A histidine that follows two prolines in a loop is the most distinctive residue of this site, on a TIGR03618 family F420-dependent PPOX class oxidoreductase from an unclassified Streptomyces. The binder was a 94-residue minibinder. All structures and outcomes here were predicted by computation, and none was measured at the bench.

Target, possibly one domain of the full protein: MSRRATPGLSAVARSFLTGPRTATLATLRPDDTPHVTPVRFAFDAATGLVRVTTQAGARKARNVAAGGPAARIALCQADGIRWVTLEGRATVTHDPAHLAEAVRRYTERYRTPPHDPPDLVVIEIAVDRALSLNL

Starting binder: GDARRLLDLLGSLPTDPASRRFREKVESVVASAKRYAGFDPDAMLVELAELVDMIDDDPELSDEAKARLRGAADGMAAAFAADPERRREFLRRV

Modelled complex:
Amino acid sequence: MSRRATPGLSAVARSFLTGPRTATLATLRPDDTPHVTPVRFAFDAATGLVRVTTQAGARKARNVAAGGPAARIALCQADGIRWVTLEGRATVTHDPAHLAEAVRRYTERYRTPPHDPPDLVVIEIAVDRALSLNL
Amino acid sequence: GDARRLLDLLGSLPTDPASRRFREKVESVVASAKRYAGFDPDAMLVELAELVDMIDDDPELSDEAKARLRGAADGMAAAFAADPERRREFLRRV
């Protein structure tokens, strides 16, 4: 079995992550200060990937790009007392196949396609740690 | 109201690169809002957050210019948060 493990998420937590809610994404600026803004995302439990579409010039995209392969970022979805934080390393790509997959998964989760600017990119987070309250 | 104020601001913007990026983002937010006939407040939250973040992050904008552009973003947020009839009227006019 060579599939990347989904770190410690119950079926309830995975179901919570499929609802069409926003989350907050935390990235680090080059000076190590935090940048935190709301995002929409899609989580693929089978591969452990989180996908966030955005614009190439956006601060979060530039933070991920500048941090390189070792940079860690976090995403938290909360609704009342229920919450899940997903952590991992991320990349930014404008590869058409990766963009198409991100758009498809976003549309499945939110029932509408994402904004499609000419500089669309996707932040892909390889989740390796999760923290949640599993209610 | 909010539509007229936004249109007045956009018409007063100079042609420098920062003003052009702001105009393009506002047009993108408006187009997104018009495309989703059922209006999607979560999508608009994210779009407006990106607009605010773009304004705040631009090193070429003076504090005064940032305040004016932030005021326009606040007006858009207020229009989007209004009841559906007033929101549709805003979108029709912009």

That histidine, the target's His115, began hydrogen-bonded to Ser28 in binder helix 2, while the binder's Tyr36 lay against target Thr112 and its Asp40 paired with target Arg40. Helix 3 supplied the rest. Its Asp42, Leu45, Val46 and Ala49 covered the target's Thr22, Pro38 and Val39, and its acidic Glu50, Asp53 and Asp57 faced the target's Lys60, His35, Arg59 and Arg62. Every change was made in the binder, and each mutant was built on and compared with the incumbent, the best design up to that point.

Introducing G75V was predicted to raise binding to the target. Neither glycine nor valine at this helix 4 position made lasting contact with the target, yet the binder's Glu50 now rested against target Ala58, and its Met54 against target Gln55 and Gly57. Replacing a flexible glycine may have steadied the fold and reseated helix 3, though the contacts cannot establish that. This mutant became the incumbent.

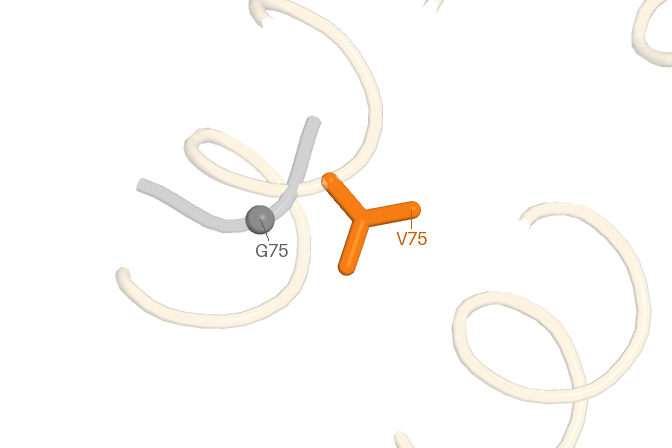
G75V, with no target residue near enough to draw; close-ups show the old side chain in gray, the new one in orange and target residues in blue. Dashes in these pictures mark polar contacts in a single prediction; the discussion ignores those that don't recur across predictions.

Predicted affinity following S32P, Y36F, A43Q and E50K fell sharply, and the incumbent stayed. The binder's Glu50 had hydrogen-bonded to target Thr54 and Gln55 and formed a salt bridge with Lys60, whereas lysine only grazed this patch and brought like charge to it. Phe36 lacked the hydroxyl that had bonded to the backbone of target Pro113, and proline at 32 risked distorting helix 2. Gln43 picked up a bond to that same backbone, but it was evidently not enough. I suspect the charge reversal, although it was not isolated.

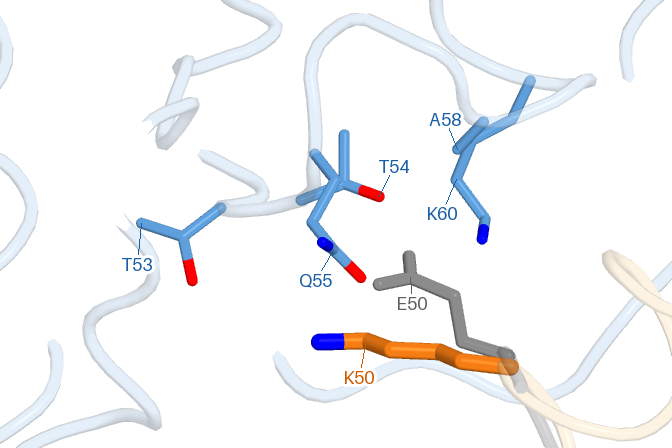
E50K beside target Thr53, Thr54, Gln55, Ala58 and Lys60.

Consider A37P with D58E. Relative to the incumbent, modelled affinity was raised, and both changes were carried forward. Both lie in binder loops, and neither position held a contact before or after. The binder's Glu50 settled against target Gln55, while its Tyr36 lost the bond to the Pro113 backbone and its Asp57 lost packing against target Arg59. Proline may have stiffened its loop, but the contacts do not account for the gain.

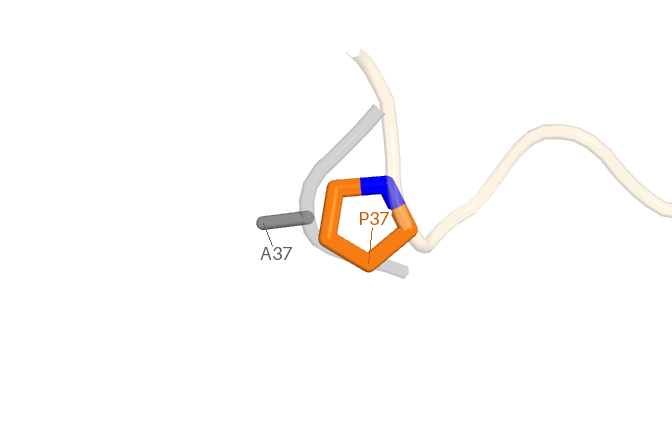
A37P, with no target residue within drawing distance.

Binding was evaluated for Y36W, F39Y, E50D and D57T, which together hurt it badly in the prediction. Trp36 covered target Thr112 and Pro113 as tyrosine had, and Tyr39 gave up only a glancing contact. The clearer losses were in helix 3. Asp50, a methylene shorter than glutamate, still reached target Thr54 and Lys60 but lost Gln55 and Ala58, and neutral Thr57 abandoned the salt bridges to target Arg59 and Arg62. Reach and charge probably both mattered, and the mutant was dropped.

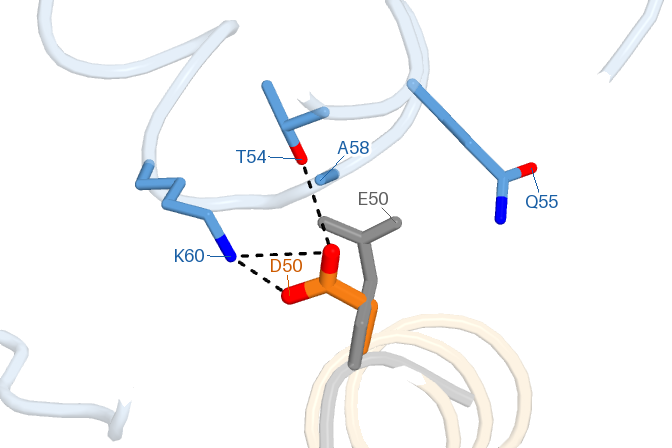
E50D with target Thr54, Gln55, Ala58 and Lys60.

Introducing S28I, S32N, D53E and M54I was expected to lower binding greatly, so none was kept. Ile28 could not replace the serine's hydrogen bond to target His115, although Asn32 made one instead. The longer Glu53 traded its bond to target His35 for bonds to the Arg59 and Lys60 backbone and a salt bridge with Lys60. Branched Ile54 lost the methionine's contact with target Gly57, and the binder's Tyr36 slipped off Pro113. New polar contacts apparently did not make up for the original fit.

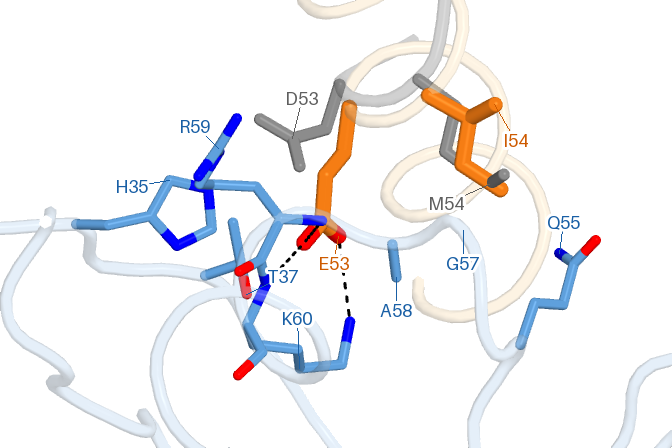
D53E and M54I among target His35, Thr37, Gln55, Gly57, Ala58, Arg59 and Lys60.

Computed affinity following F39I, A49S, D53S and D57E decreased steeply, leaving the incumbent in place. Ile39 lost a light touch on target Thr112, and Ser49 still sat on target Pro38. Ser53 kept the hydrogen bond to target His35 without the aspartate's packing or charge, while Glu57 kept Arg59 and exchanged Arg62 for Arg29. Farther away, the binder's Lys25 and Glu47 lost their bonds to target Gln55 and His115, which suggests that small substitutions had shifted the whole interface.

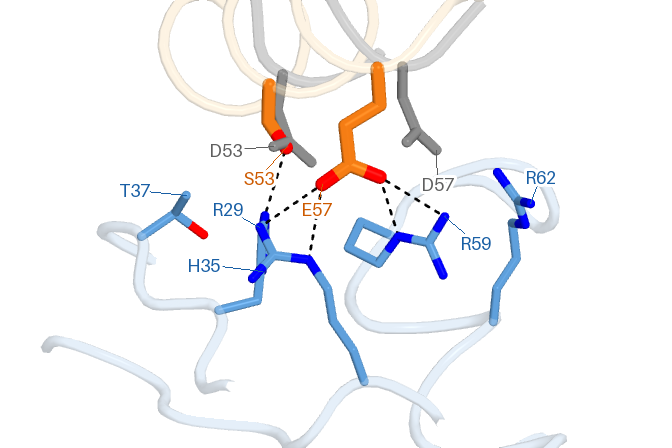
D57E and D53S near target Arg29, His35, Thr37, Arg59 and Arg62.

Consider A49L with D53A. Predicted affinity dropped far below the incumbent's, and the pair was discarded. Leu49 lay on target Pro38 as alanine had, finding no new partner for its extra bulk. Ala53 could not hydrogen-bond to target His35 and scarcely reached it, and the binder's Glu50 no longer packed against Gln55. The lost histidine bond is a plausible cause, but leucine may also have propped the helix away from the target.

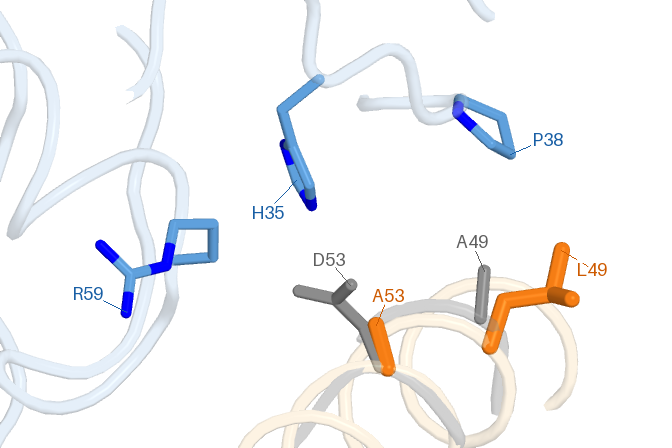
D53A and A49L with target His35, Pro38 and Arg59.

Binding was evaluated for S32R, D40L, A43L and E47Q, which helped it in the model, and this mutant took over as incumbent. Ser32 had only brushed target His115. Arginine, being long and rich in hydrogen-bond donors, lay along Pro114 and His115 and bonded to Tyr106 and the Pro113 backbone, despite the like charge of target Arg40 nearby. Leu43 reached target Thr112, where alanine had merely skimmed Arg40, and Gln47 preserved the glutamate's bond to His115. Leu40 forfeited the salt bridge to target Arg40, but the backbone of binder Asp42 now bonded to that arginine, and binder Phe39 closed onto Arg111 and Thr112. A fuller grip on this loop probably explains the gain, though no single change can claim it.

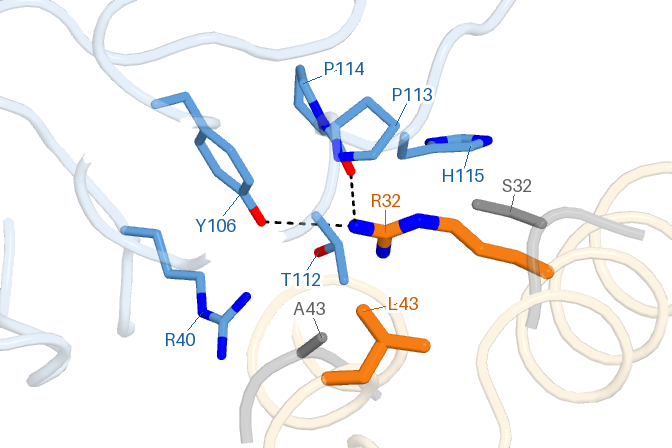
S32R and A43L with target Arg40, Tyr106, Thr112, Pro113, Pro114 and His115.

Introducing S28A, Y36F, F39A and A49G was predicted to weaken binding, and the incumbent was retained. Each change removed atoms. Ala28 lost the hydrogen bond to target His115, Ala39 most of the ring's contact with Arg111 and Thr112, and Gly49 the contact with Pro38, from which binder Val46 also withdrew. Phe36 packed on target Thr112 and Pro113 just as tyrosine had, making it the least likely culprit.

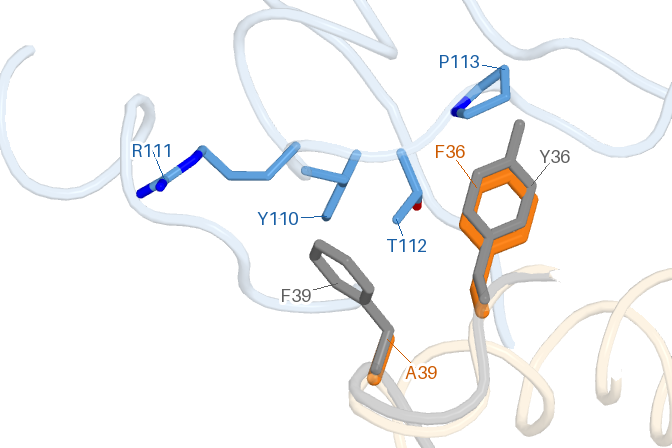
Y36F and F39A beside target Tyr110, Arg111, Thr112 and Pro113.

Predicted affinity following K25L and E50Q fell drastically. The mutant could not be placed reliably on the target and was set aside. In the incumbent, binder Lys25 and Glu50 both hydrogen-bonded to target Gln55, and Glu50 also paired with Lys60. Leucine offers no polar group and glutamine no charge, so the pair may have dismantled one shared network.

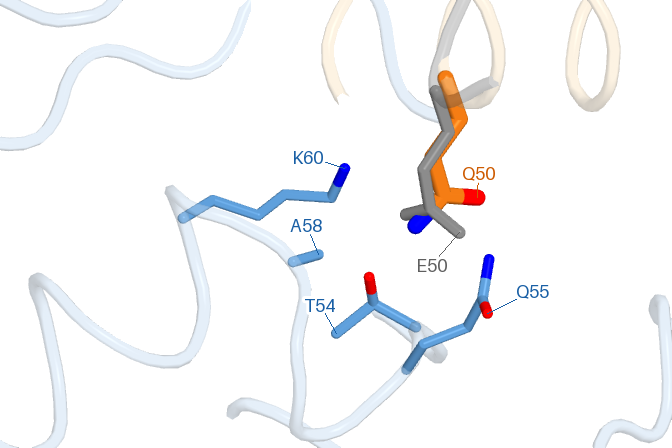
E50Q, superimposed on the incumbent's pose, with target Thr54, Gln55, Ala58 and Lys60.

Consider K25R with R32F. Modelled affinity was much lower, and neither change survived. Arg25 maintained the lysine's bond to target Gln55. Phe32 still covered target Pro114 and His115 and even removed the like-charge approach to Arg40, but it could not bond to Tyr106 or the Pro113 backbone. Binder Phe39 and Val46 also lost some packing. I infer that position 32 contributed through hydrogen bonds as well as bulk.

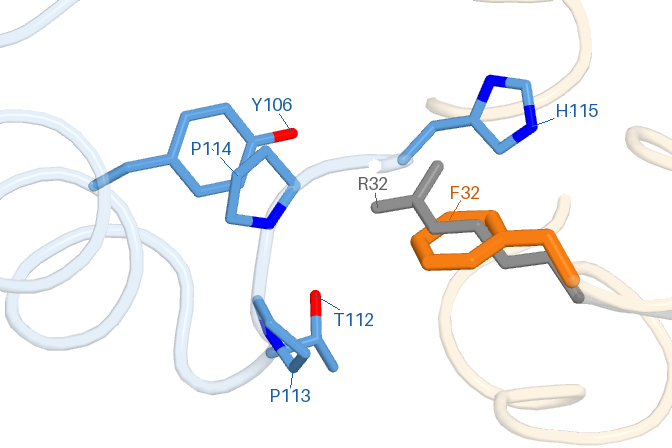
R32F against target Tyr106, Thr112, Pro113, Pro114 and His115.

Binding was evaluated for R32S and L43A, which hurt it severely in the calculation and were rejected. Both restored starting residues. Ser32 again made only a fleeting contact with target His115, and Ala43 fell short of Thr112. Binder Asp42 lost its backbone bond to target Arg40, and Leu45 left Thr22. This supported the idea that Arg32, Leu43 or both had driven the earlier gain.

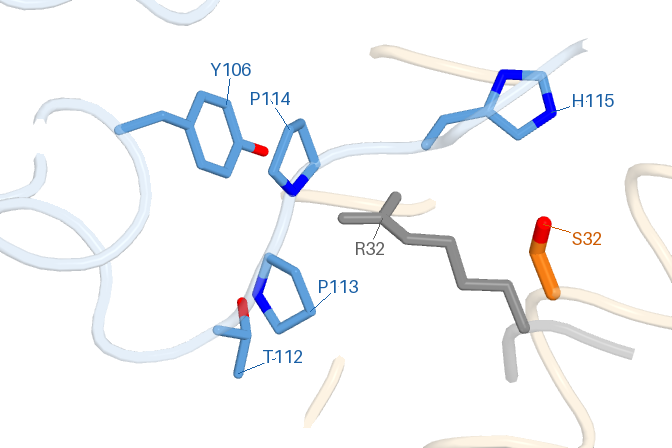
R32S with target Tyr106, Thr112, Pro113, Pro114 and His115.

Introducing Y36D, L43V, E50V and D53S was expected to cut binding heavily, and the incumbent stood. No trustworthy binding arrangement emerged, so only the old contacts can guide us. The changes shrank the side chains covering target Thr112 and Pro113 and removed the carboxylates facing Lys60 and His35. With both ends of the interface altered, the blame cannot be divided.

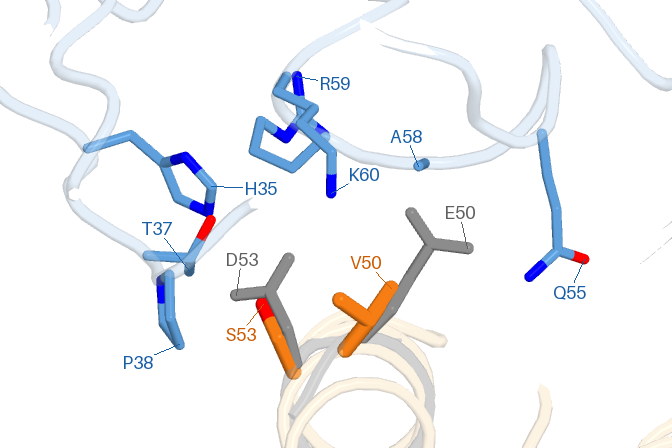
E50V and D53S, overlaid on the incumbent's pose, with target His35, Thr37, Pro38, Gln55, Ala58, Arg59 and Lys60.

Computed affinity following M54K collapsed, with no dependable placement on the target, and methionine was kept. Here a single change was responsible. Binder Met54 had lain across target Gln55, Gly57 and Ala58. Lysine is similarly long and flexible, but it would probably have partly buried a positive charge close to the target's Arg59 and Lys60.

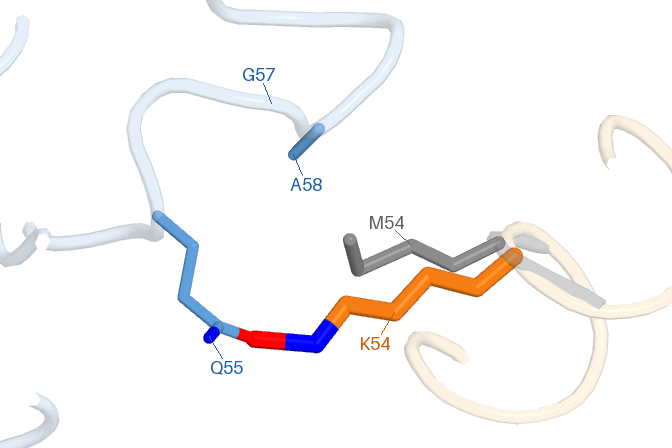
M54K beside target Gln55, Gly57 and Ala58.

Consider L43A with L45A. Predicted affinity was lowered, and both leucines stayed. Ala43 lost target Thr112, and Ala45 lost Thr22, which binder Val46 reached instead. Binder Phe39 came away from Arg111 and Thr112, and the Asp42 backbone from Arg40. The drop was smaller than when L43A accompanied R32S, hinting that Arg32 mattered more than Leu45.

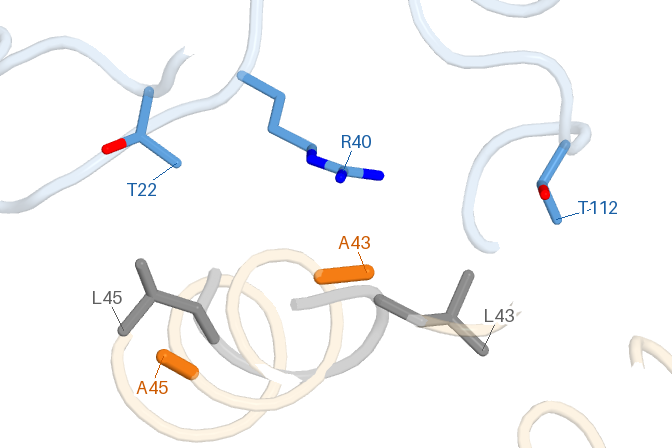
L43A and L45A with target Thr22, Arg40 and Thr112.

Binding was evaluated for D42N and L43Y, which did it great harm in the model, so the incumbent was unchanged. Where aspartate had used its backbone to bond to target Arg40, Asn42 bonded to Arg40 and the Pro20 backbone and touched Thr22. Tyr43 lay against Arg40 in place of Thr112, while binder Phe39 lost Arg111 and Leu45 lost Thr22. The ring may have been too large for the leucine's niche, and losing an acid near an arginine may have added to the cost.

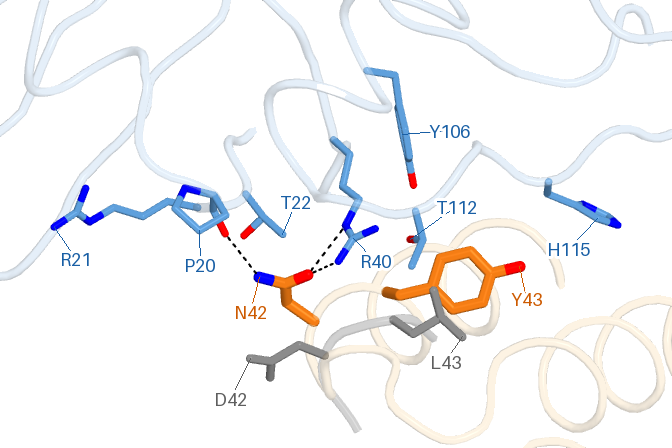
D42N and L43Y among target Pro20, Arg21, Thr22, Arg40, Tyr106, Thr112 and His115.

The best design overall carried G75V, A37P, D58E, S32R, D40L, A43L and E47Q. Its predicted binding was far better than that of the starting binder, and its interface was modelled with confidence.

Final binder: GDARRLLDLLGSLPTDPASRRFREKVESVVARAKRYPGFLPDLMLVQLAELVDMIDDEPELSDEAKARLRGAADVMAAAFAADPERRREFLRRV

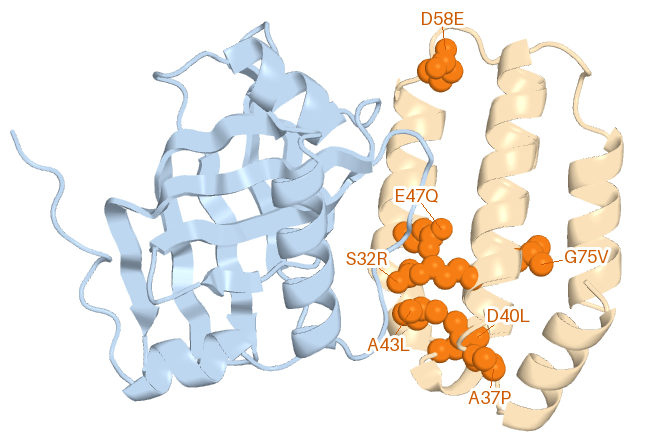
The whole final complex, with the target in pale blue, the binder in pale orange and side chains that differ from the start as orange spheres.

Against the target's loop from Arg111 to His115, the predictions favor a long hydrogen-bond donor, arginine, at binder position 32, aromatic rings at 36 and 39, leucine at 43, and polar partners for His115 at 28 and 47. Over target Thr22, Pro38 and Val39 they favor the nonpolar Leu45, Val46 and small Ala49. Toward the target's basic patch they favor full-length glutamate at 50 for Thr54, Gln55 and Lys60, aspartate at 53 for His35 and at 57 for Arg59, lysine at 25 for Gln55, and uncharged methionine at 54. Most of these preferences were inferred from combined changes, and only the rejection of lysine at 54 was isolated. The predictions argue against bringing positive charge to 50 or 54, removing or resizing the acids at 50, 53 and 57, and trimming the side chains that hold the histidine's loop.